The target was the ApaG domain of human F-box only protein 3: VATTGDITVSVSTSFLPELSSVHPPHYFFTYRIRIEMSKDALPEKACQLDSRYWRITNAKGDVEEVQGPGVVGEFPIISPGRVYEYTSCTTFSTTSGYMEGYYTFHFLYFKDKIFNVAIPRFHMACPTFRV

The starting nanobody, numbered sequentially along its chain, was: QVQLVESGGGLVQPGGSLRLSCAASGFDDPGLRPEEMGWFRQAPGQGLEAVAAIEWDGSKTYYADSVKGRFTISRDNSKNTLYLQMNSLRAEDTAVYYCAAFVRPKGSENLRDAYWGQGTLVTVSS

In silico complex, binder last:
């Protein structure tokens, strides 16, 4: 969980053995992200998500960075009291890894004003008895 | 751009069958070819559950234990359409079913951009 100004980002993860393999090593995870703005935020704080940035690290220390527009093909508008959730996925060649990054938003009523919202580092690991 | 449109949902009695379809479009860009497509479902108050997946070339299929032997995933390359044949339906299969495509961004080893359809409701009830 991380809070940037009036916006809180929460993450949960799941391992999907159905889409994973050991030979070759290919461990498939989903993550679900909850983005919410405080109900007490001023109406002029309404904003729209423009892009995401990811830094993805596996257990060997290999790092991958990804920058791209929107999330899951969408550019959600976040306003006071709004909750937006989405699910996406990543794979690792190791049984564990972590992701971290940020979203870039612009204020809806002041579109030249942009800001970043932190995505807290979150860890993914497959259960040892299931691999 | 990329669109996934589900159809074929509806009301069916227990023991009945439905065939879900997912029409895919917008994958003509070289960096947008999915590596896998799949069906996911979400029952009210529950999290998203993986149901079945198929690799883009059709070489491998994957099924959740809860649906093995009852559901079959397939693709029709000529129509660019993903299918889920659902047989022997049970009340527990009631959910919104989502088609998904997983595209690996060019140069990325780990990340998969997930593209989702709007969902189609399946209700299993007498």
């Amino acid at each position: 969980v991380a809070t940037t100004g009036d916006i809180t980002v929460s993450v949960s993860t799941s391992f999907l053995p159905e889409l994973s393999s050991v030979h070759p090593p290919h461990y498939f995870f989903t993550y679900r992200i909850r983005i919410e703005m405080s109900k007490d935020a001023l109406p002029e704080k309404a904003c729209q998500l423009d892009s995401r940035y990811w830094r993805i690290t596996n257990a060997k220390g290999d790092v991958e960075e990804v920058q791209g527009p929107g999330v899951v093909g969408e550019f959600p508008i976040i306003s006071p009291g709004r909750v937006y959730e989405y699910t996406s996925c990543t794979t690792f060649s190791t049984t564990s890894g972590y992701m971290e990054g940020y979203y870039t938003f612009h204020f809806l009523y002041f579109k030249d004003k942009i800001f970043n919202v932190a995505i807290p580092r979150f860890h993914m690991a497959c259960p040892t008895f299931r691999v | 751009q990329v669109q996934l449109v589900e159809s074929g949902g509806g009301l069916v009695q227990p023991g009945g069958s439905l065939r879900l379809s997912c029409a895919a479009s917008g994958f003509d860009d070289p960096g947008l070819r999915p590596e896998e497509m799949g069906w996911f479902r979400q029952a009210p108050g529950q999290g998203l559950e993986a149901v079945a997946a198929i690799e883009w070339d059709g070489s491998k299929t994957y099924y959740a234990d809860s649906v093995k032997g009852r559901f079959t995933i397939s693709r029709d390359n000529s129509k660019n359409t993903l299918y889920l044949q659902m047989n022997s339906l049970r009340a527990e299969d009631t959910a919104v079913y989502y088609c998904a495509a997983f595209v690996r961004p060019k140069g990325s080893e780990n990340l998969r951009d997930a593209y989702w359809g709007q969902g189609t409701l399946v209700t299993v009830s007498s």

All structures and binding outcomes here were predicted from computed complexes, not measured.

The first trial, K106P+R112F in CDR3, was predicted to be advantageous. Position 106 made no lasting target contact as either residue. Phe112 kept the arginine's contacts with target Ser88 and Cys89, added packing on Phe28 and Thr91, and formed a main-chain hydrogen bond with Cys89. The closer fit along this strand may have helped, but so may stiffening of the loop by proline. Both substitutions passed into the incumbent, the best design so far.

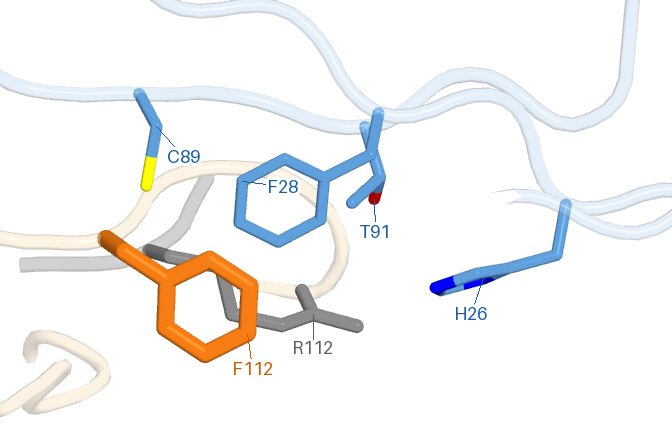
R112F beside target Phe28, Cys89 and Thr91, with the old side chain gray, the new one orange and target residues blue. The close-ups each come from a single predicted structure, whose polar contacts are dashed; the text follows the consensus of the predictions, so the two can differ.

S108R+D113Y+A114Q, also in CDR3, came out far behind in the prediction. In the incumbent, Ser108 hydrogen-bonded to target Glu64, Asp113 formed a salt bridge with target Arg52, and Ala114 lay against target Ser88. The variant could not be placed reliably, so lost charge pairing and crowding by larger side chains were only possible explanations.

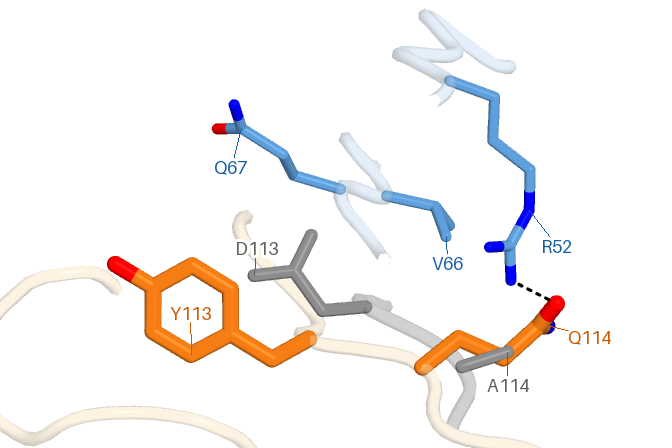
A114Q and D113Y near target Arg52, Val66 and Gln67, with the old binder superposed on the new pose.

E36L+P105V+E109K was expected to help greatly and became the incumbent. In CDR1, Leu36 reached target Leu19, whereas the glutamate had no steady partner. In CDR3, Val105 only grazed the target, like the proline before it, and Lys109 kept a backbone hydrogen bond to target Glu64 while removing a negative charge beside it. Better hydrophobic contact and less repulsion were both plausible causes, which this trial could not separate.

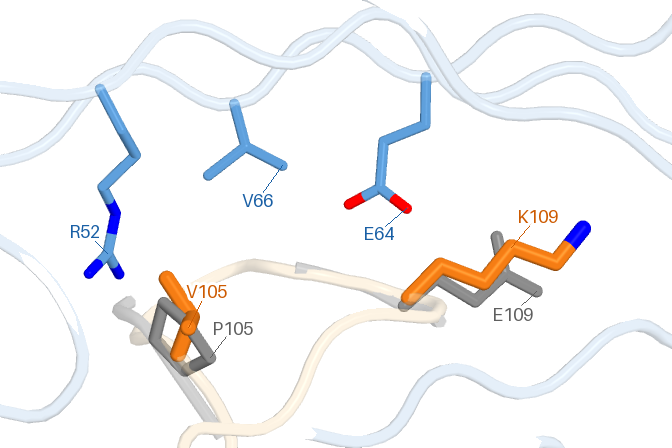
E109K and P105V with target Arg52, Glu64 and Val66.

N110Y+F112V was predicted to be damaging. Tyr110 spread over target Ile56, Glu64 and Phe92 and hydrogen-bonded to Asn58, but gave up the asparagine's side-chain bond to Glu64. Val112 retained the backbone bonds while losing the ring's packing on target Cys89 and Thr91. Either loss could have outweighed the new contacts.

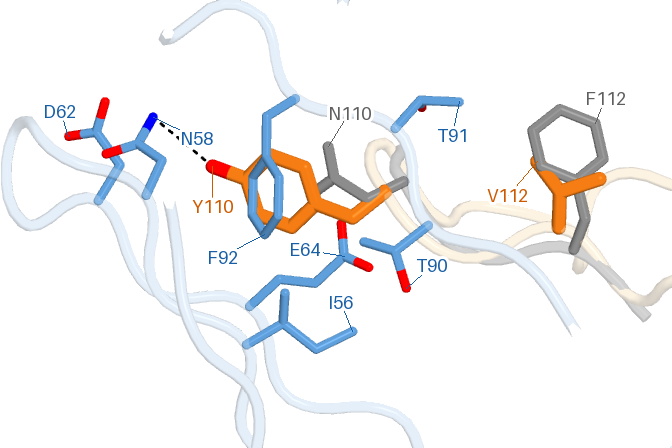
N110Y and F112V with target Ile56, Asn58, Glu64, Thr91 and Phe92.

The single substitution F112R came out slightly ahead in the prediction and was carried forward. The restored arginine did not return to target Ser88 and Cys89. Instead it lay across Ile56 and Val66, formed a salt bridge with Glu64, and hydrogen-bonded to Thr90 and the Thr91 backbone. This patch seemed to suit an aliphatic stem with a charged tip, while losses elsewhere, including binder Leu36 on target Leu19, may have limited the gain. Phenylalanine therefore held no advantage in this background.

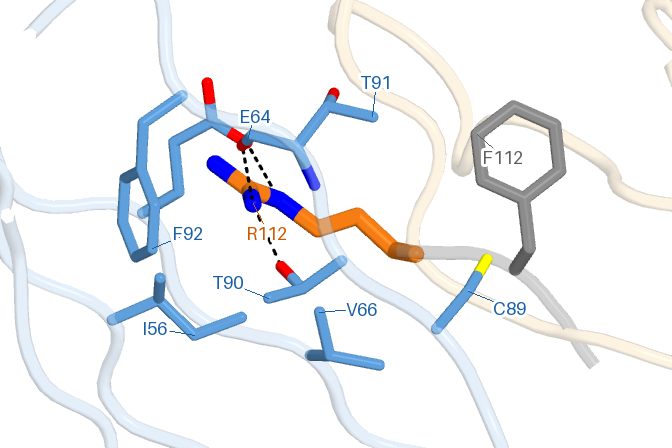
F112R among target Ile56, Glu64, Val66, Thr90 and Thr91.

L36M+S108N was predicted to destabilize the complex severely. Leu36, which by now rested on target Phe28, became a methionine with no persistent contact. Asn108 pressed against target Glu64 and Val66 without the serine's hydrogen bond, and binder Leu111 lost both its packing on target Phe28 and its main-chain pairing with Thr91. The disturbance apparently spread along CDR3, though neither substitution could be blamed alone.

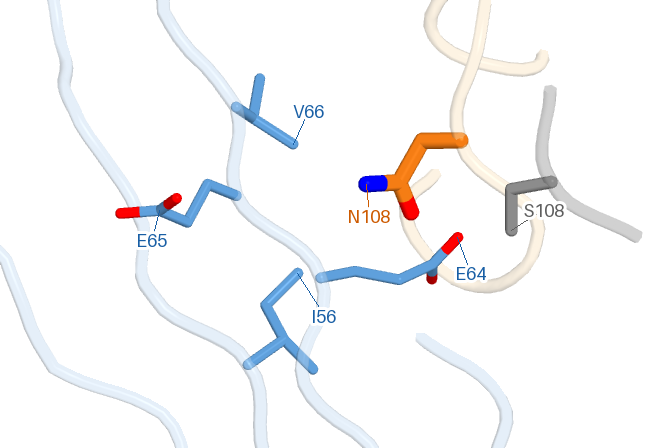
S108N near target Ile56, Glu64 and Val66.

On its own, N110I was expected to hurt. Isoleucine packed on target Ile56 and Glu64 and made backbone bonds to Thr90 and Thr91, but its side chain could not replace the amide's hydrogen bonds to Glu64 and Thr91. Binder Leu36 and Leu111 also left target Phe28. This suggested that polar bonding at position 110 was worth more than added hydrophobic surface.

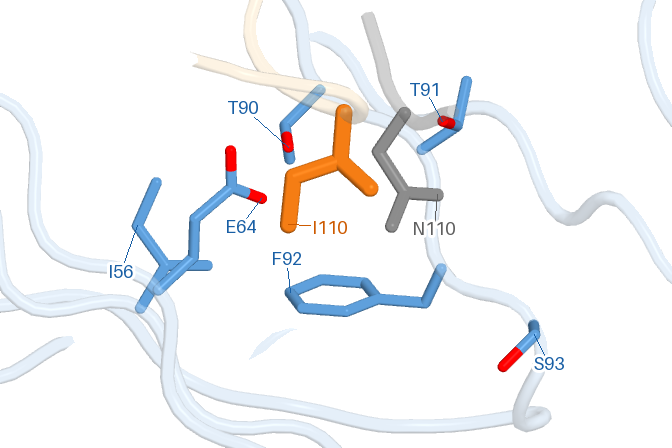
N110I with target Ile56, Glu64, Thr90 and Thr91.

With D113W, the design fell far behind in the prediction. The indole lay against target Arg52 and Val66, but the aspartate's salt bridge to Arg52 was gone, as were hydrogen bonds from binder Asn110 to target Glu64 and from binder Ala114 to target Ser88. As a lone substitution, it gave good grounds to infer that a small acidic residue suited this position, although charge and size had changed together.

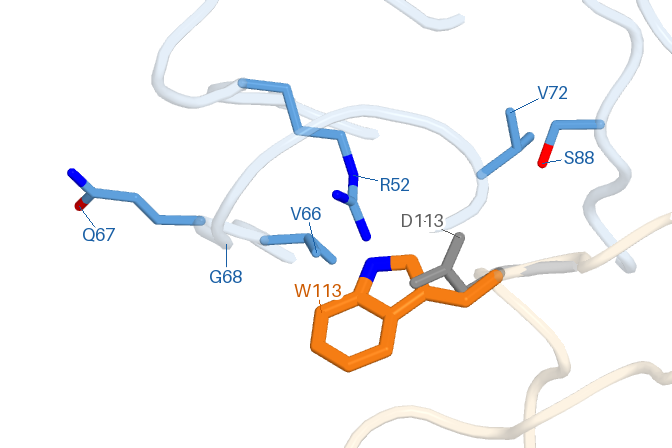
D113W beside target Arg52, Val66, Val72 and Ser88.

K60Y+S108R+L111H was predicted to be highly damaging. Lys60 in CDR2 had only brushed target Ser21, whereas Ser108 had bonded to target Glu64 and Leu111 had sat against target Phe28 and Thr91. No dependable binding geometry emerged, so there were no new contacts to interpret. The old ones made the CDR3 substitutions the likelier causes.

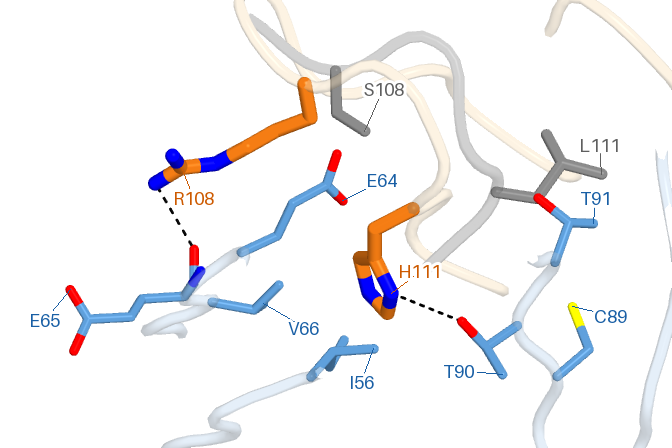
L111H and S108R with target Glu64, Val66, Cys89 and Thr91.

W56G+F102L+R112F was predicted to be tolerated, finishing about level with the incumbent, which was retained. Position 56 in CDR2 had no steady contact before or after. In CDR3, Leu102 kept target Cys89 but no longer reached Phe28, while Phe112 exchanged the arginine's network for backbone bonds to target Ser88 and Cys89 and packing on Cys89. Neither of the binder's lost aromatic rings appeared essential in this combination.

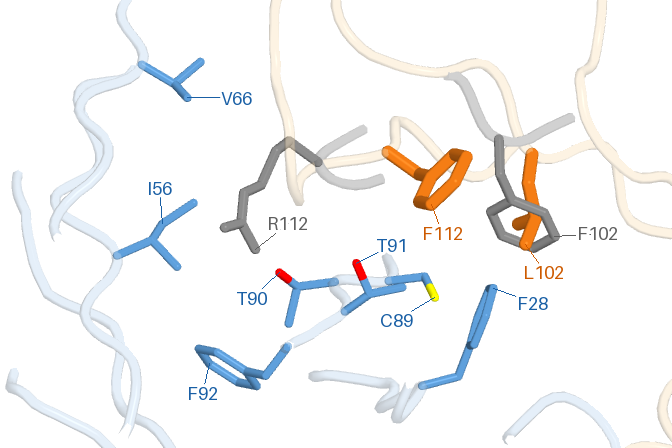
R112F and F102L with target Phe28, Ile56, Val66 and Cys89.

The prediction put R112L behind the incumbent. Leucine settled on target Phe28 and Cys89 with a backbone bond to Ser88, abandoning Ile56, Val66, the Glu64 salt bridge and the bonds to Thr90 and Thr91. It also lacked the main-chain pairing with Cys89 seen for phenylalanine, which may explain why it was the poorer substitute for arginine.

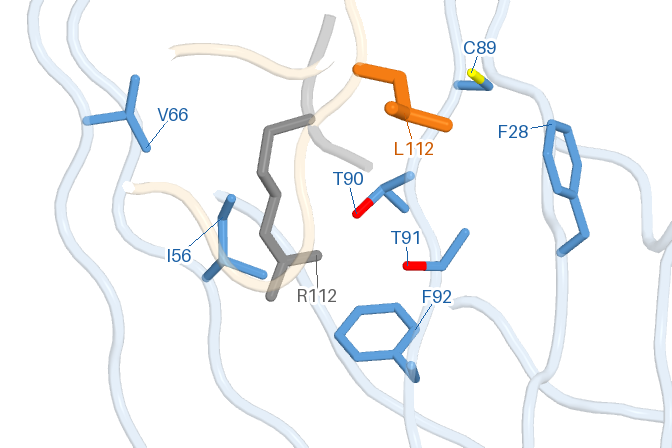
R112L among target Phe28, Ile56, Val66, Cys89 and Thr90.

N110Y+R112F was predicted to destabilize the complex. Tyr110 again reached target Ile56, Asn58 and Phe92 at the expense of the asparagine's side-chain hydrogen bonds, and Phe112 moved to target Cys89 and Thr91 without the salt bridge. Since phenylalanine and arginine alone had differed only slightly, the tyrosine probably accounted for much of the setback.

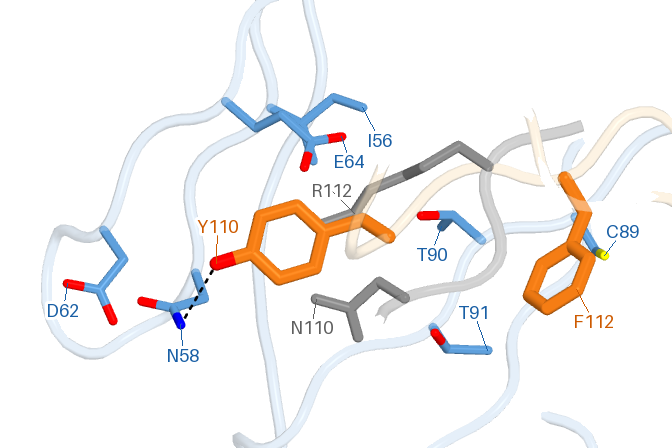
R112F and N110Y with target Ile56, Asn58, Glu64, Cys89 and Thr91.

In CDR1, L36F was expected to hurt. The ring kept the leucine's contact with target Phe28 and added His26, so local packing did not explain the result. Binder Asn110 and Ala114 lost their hydrogen bonds to target Glu64 and Ser88, respectively, hinting that the extra bulk shifted how CDR3 sat.

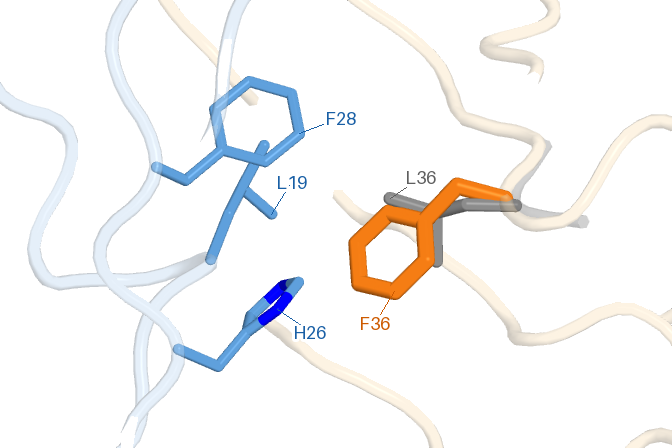
L36F next to target Leu19, His26 and Phe28.

S108Y+N110Y+L111S came out a long way behind in the prediction. It replaced the small polar side chains that had bonded to target Glu64 with bulky rings, and removed the leucine that had covered target Phe28 and Thr91. The modelled placement was too uncertain to show which change mattered most.

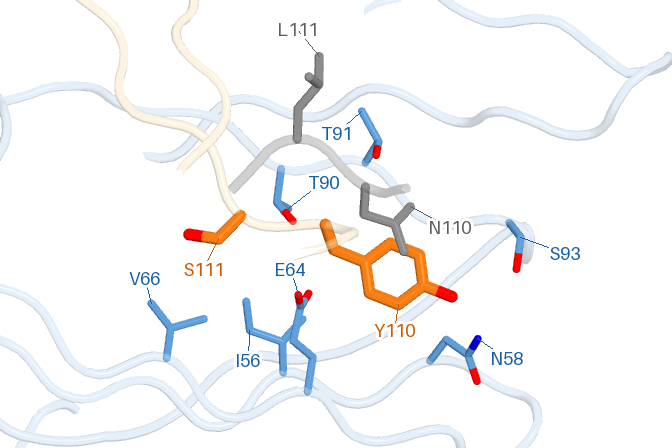
N110Y and L111S near target Ile56, Asn58, Glu64 and Thr91.

The best design overall came from the fifth trial, carried E36L+P105V+K106P+E109K, and stood far ahead of the start in the prediction: QVQLVESGGGLVQPGGSLRLSCAASGFDDPGLRPELMGWFRQAPGQGLEAVAAIEWDGSKTYYADSVKGRFTISRDNSKNTLYLQMNSLRAEDTAVYYCAAFVRVPGSKNLRDAYWGQGTLVTVSS

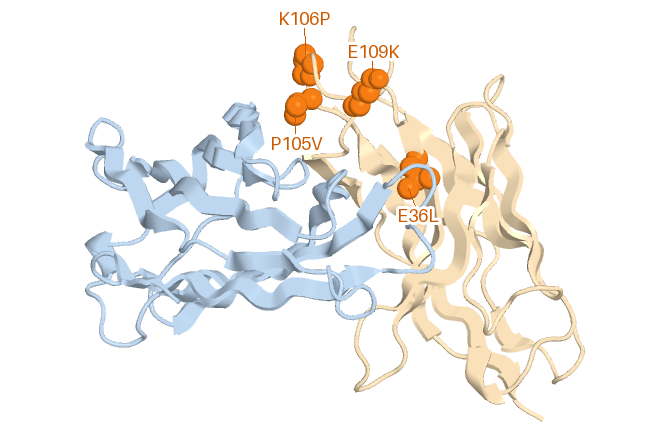
The whole final complex, with the target pale blue, the binder pale orange and the side chains that differ from the start as orange spheres.

Taken together, the predictions favored a binder that laid CDR3 along the target's Thr87 to Thr91 strand and matched the charges nearby. The clearest preferences were for a small acid at binder position 113, facing target Arg52, and a compact amide at 110, bonding to target Glu64 and Thr91. At 112, arginine paired with target Glu64 was narrowly preferred to phenylalanine and plainly to leucine. Serine at 108, leucine at 111, alanine at 114 and no negative charge at 109 also looked favorable, but were tested only in combinations.

Around this polar core, the favored design placed Leu36, Phe102 and Leu111 on target Phe28, with a medium-sized aliphatic side chain preferred at 36. Binder Tyr62 on target Glu18 and Leu19, and binder Tyr115 and Trp116 around target Val72, extended the interface but were never varied. The predictions argued against an aromatic ring at 36 and, most consistently, against trading the hydrogen bonds and salt bridge of positions 108, 110 and 113 for larger side chains that offered mainly packing.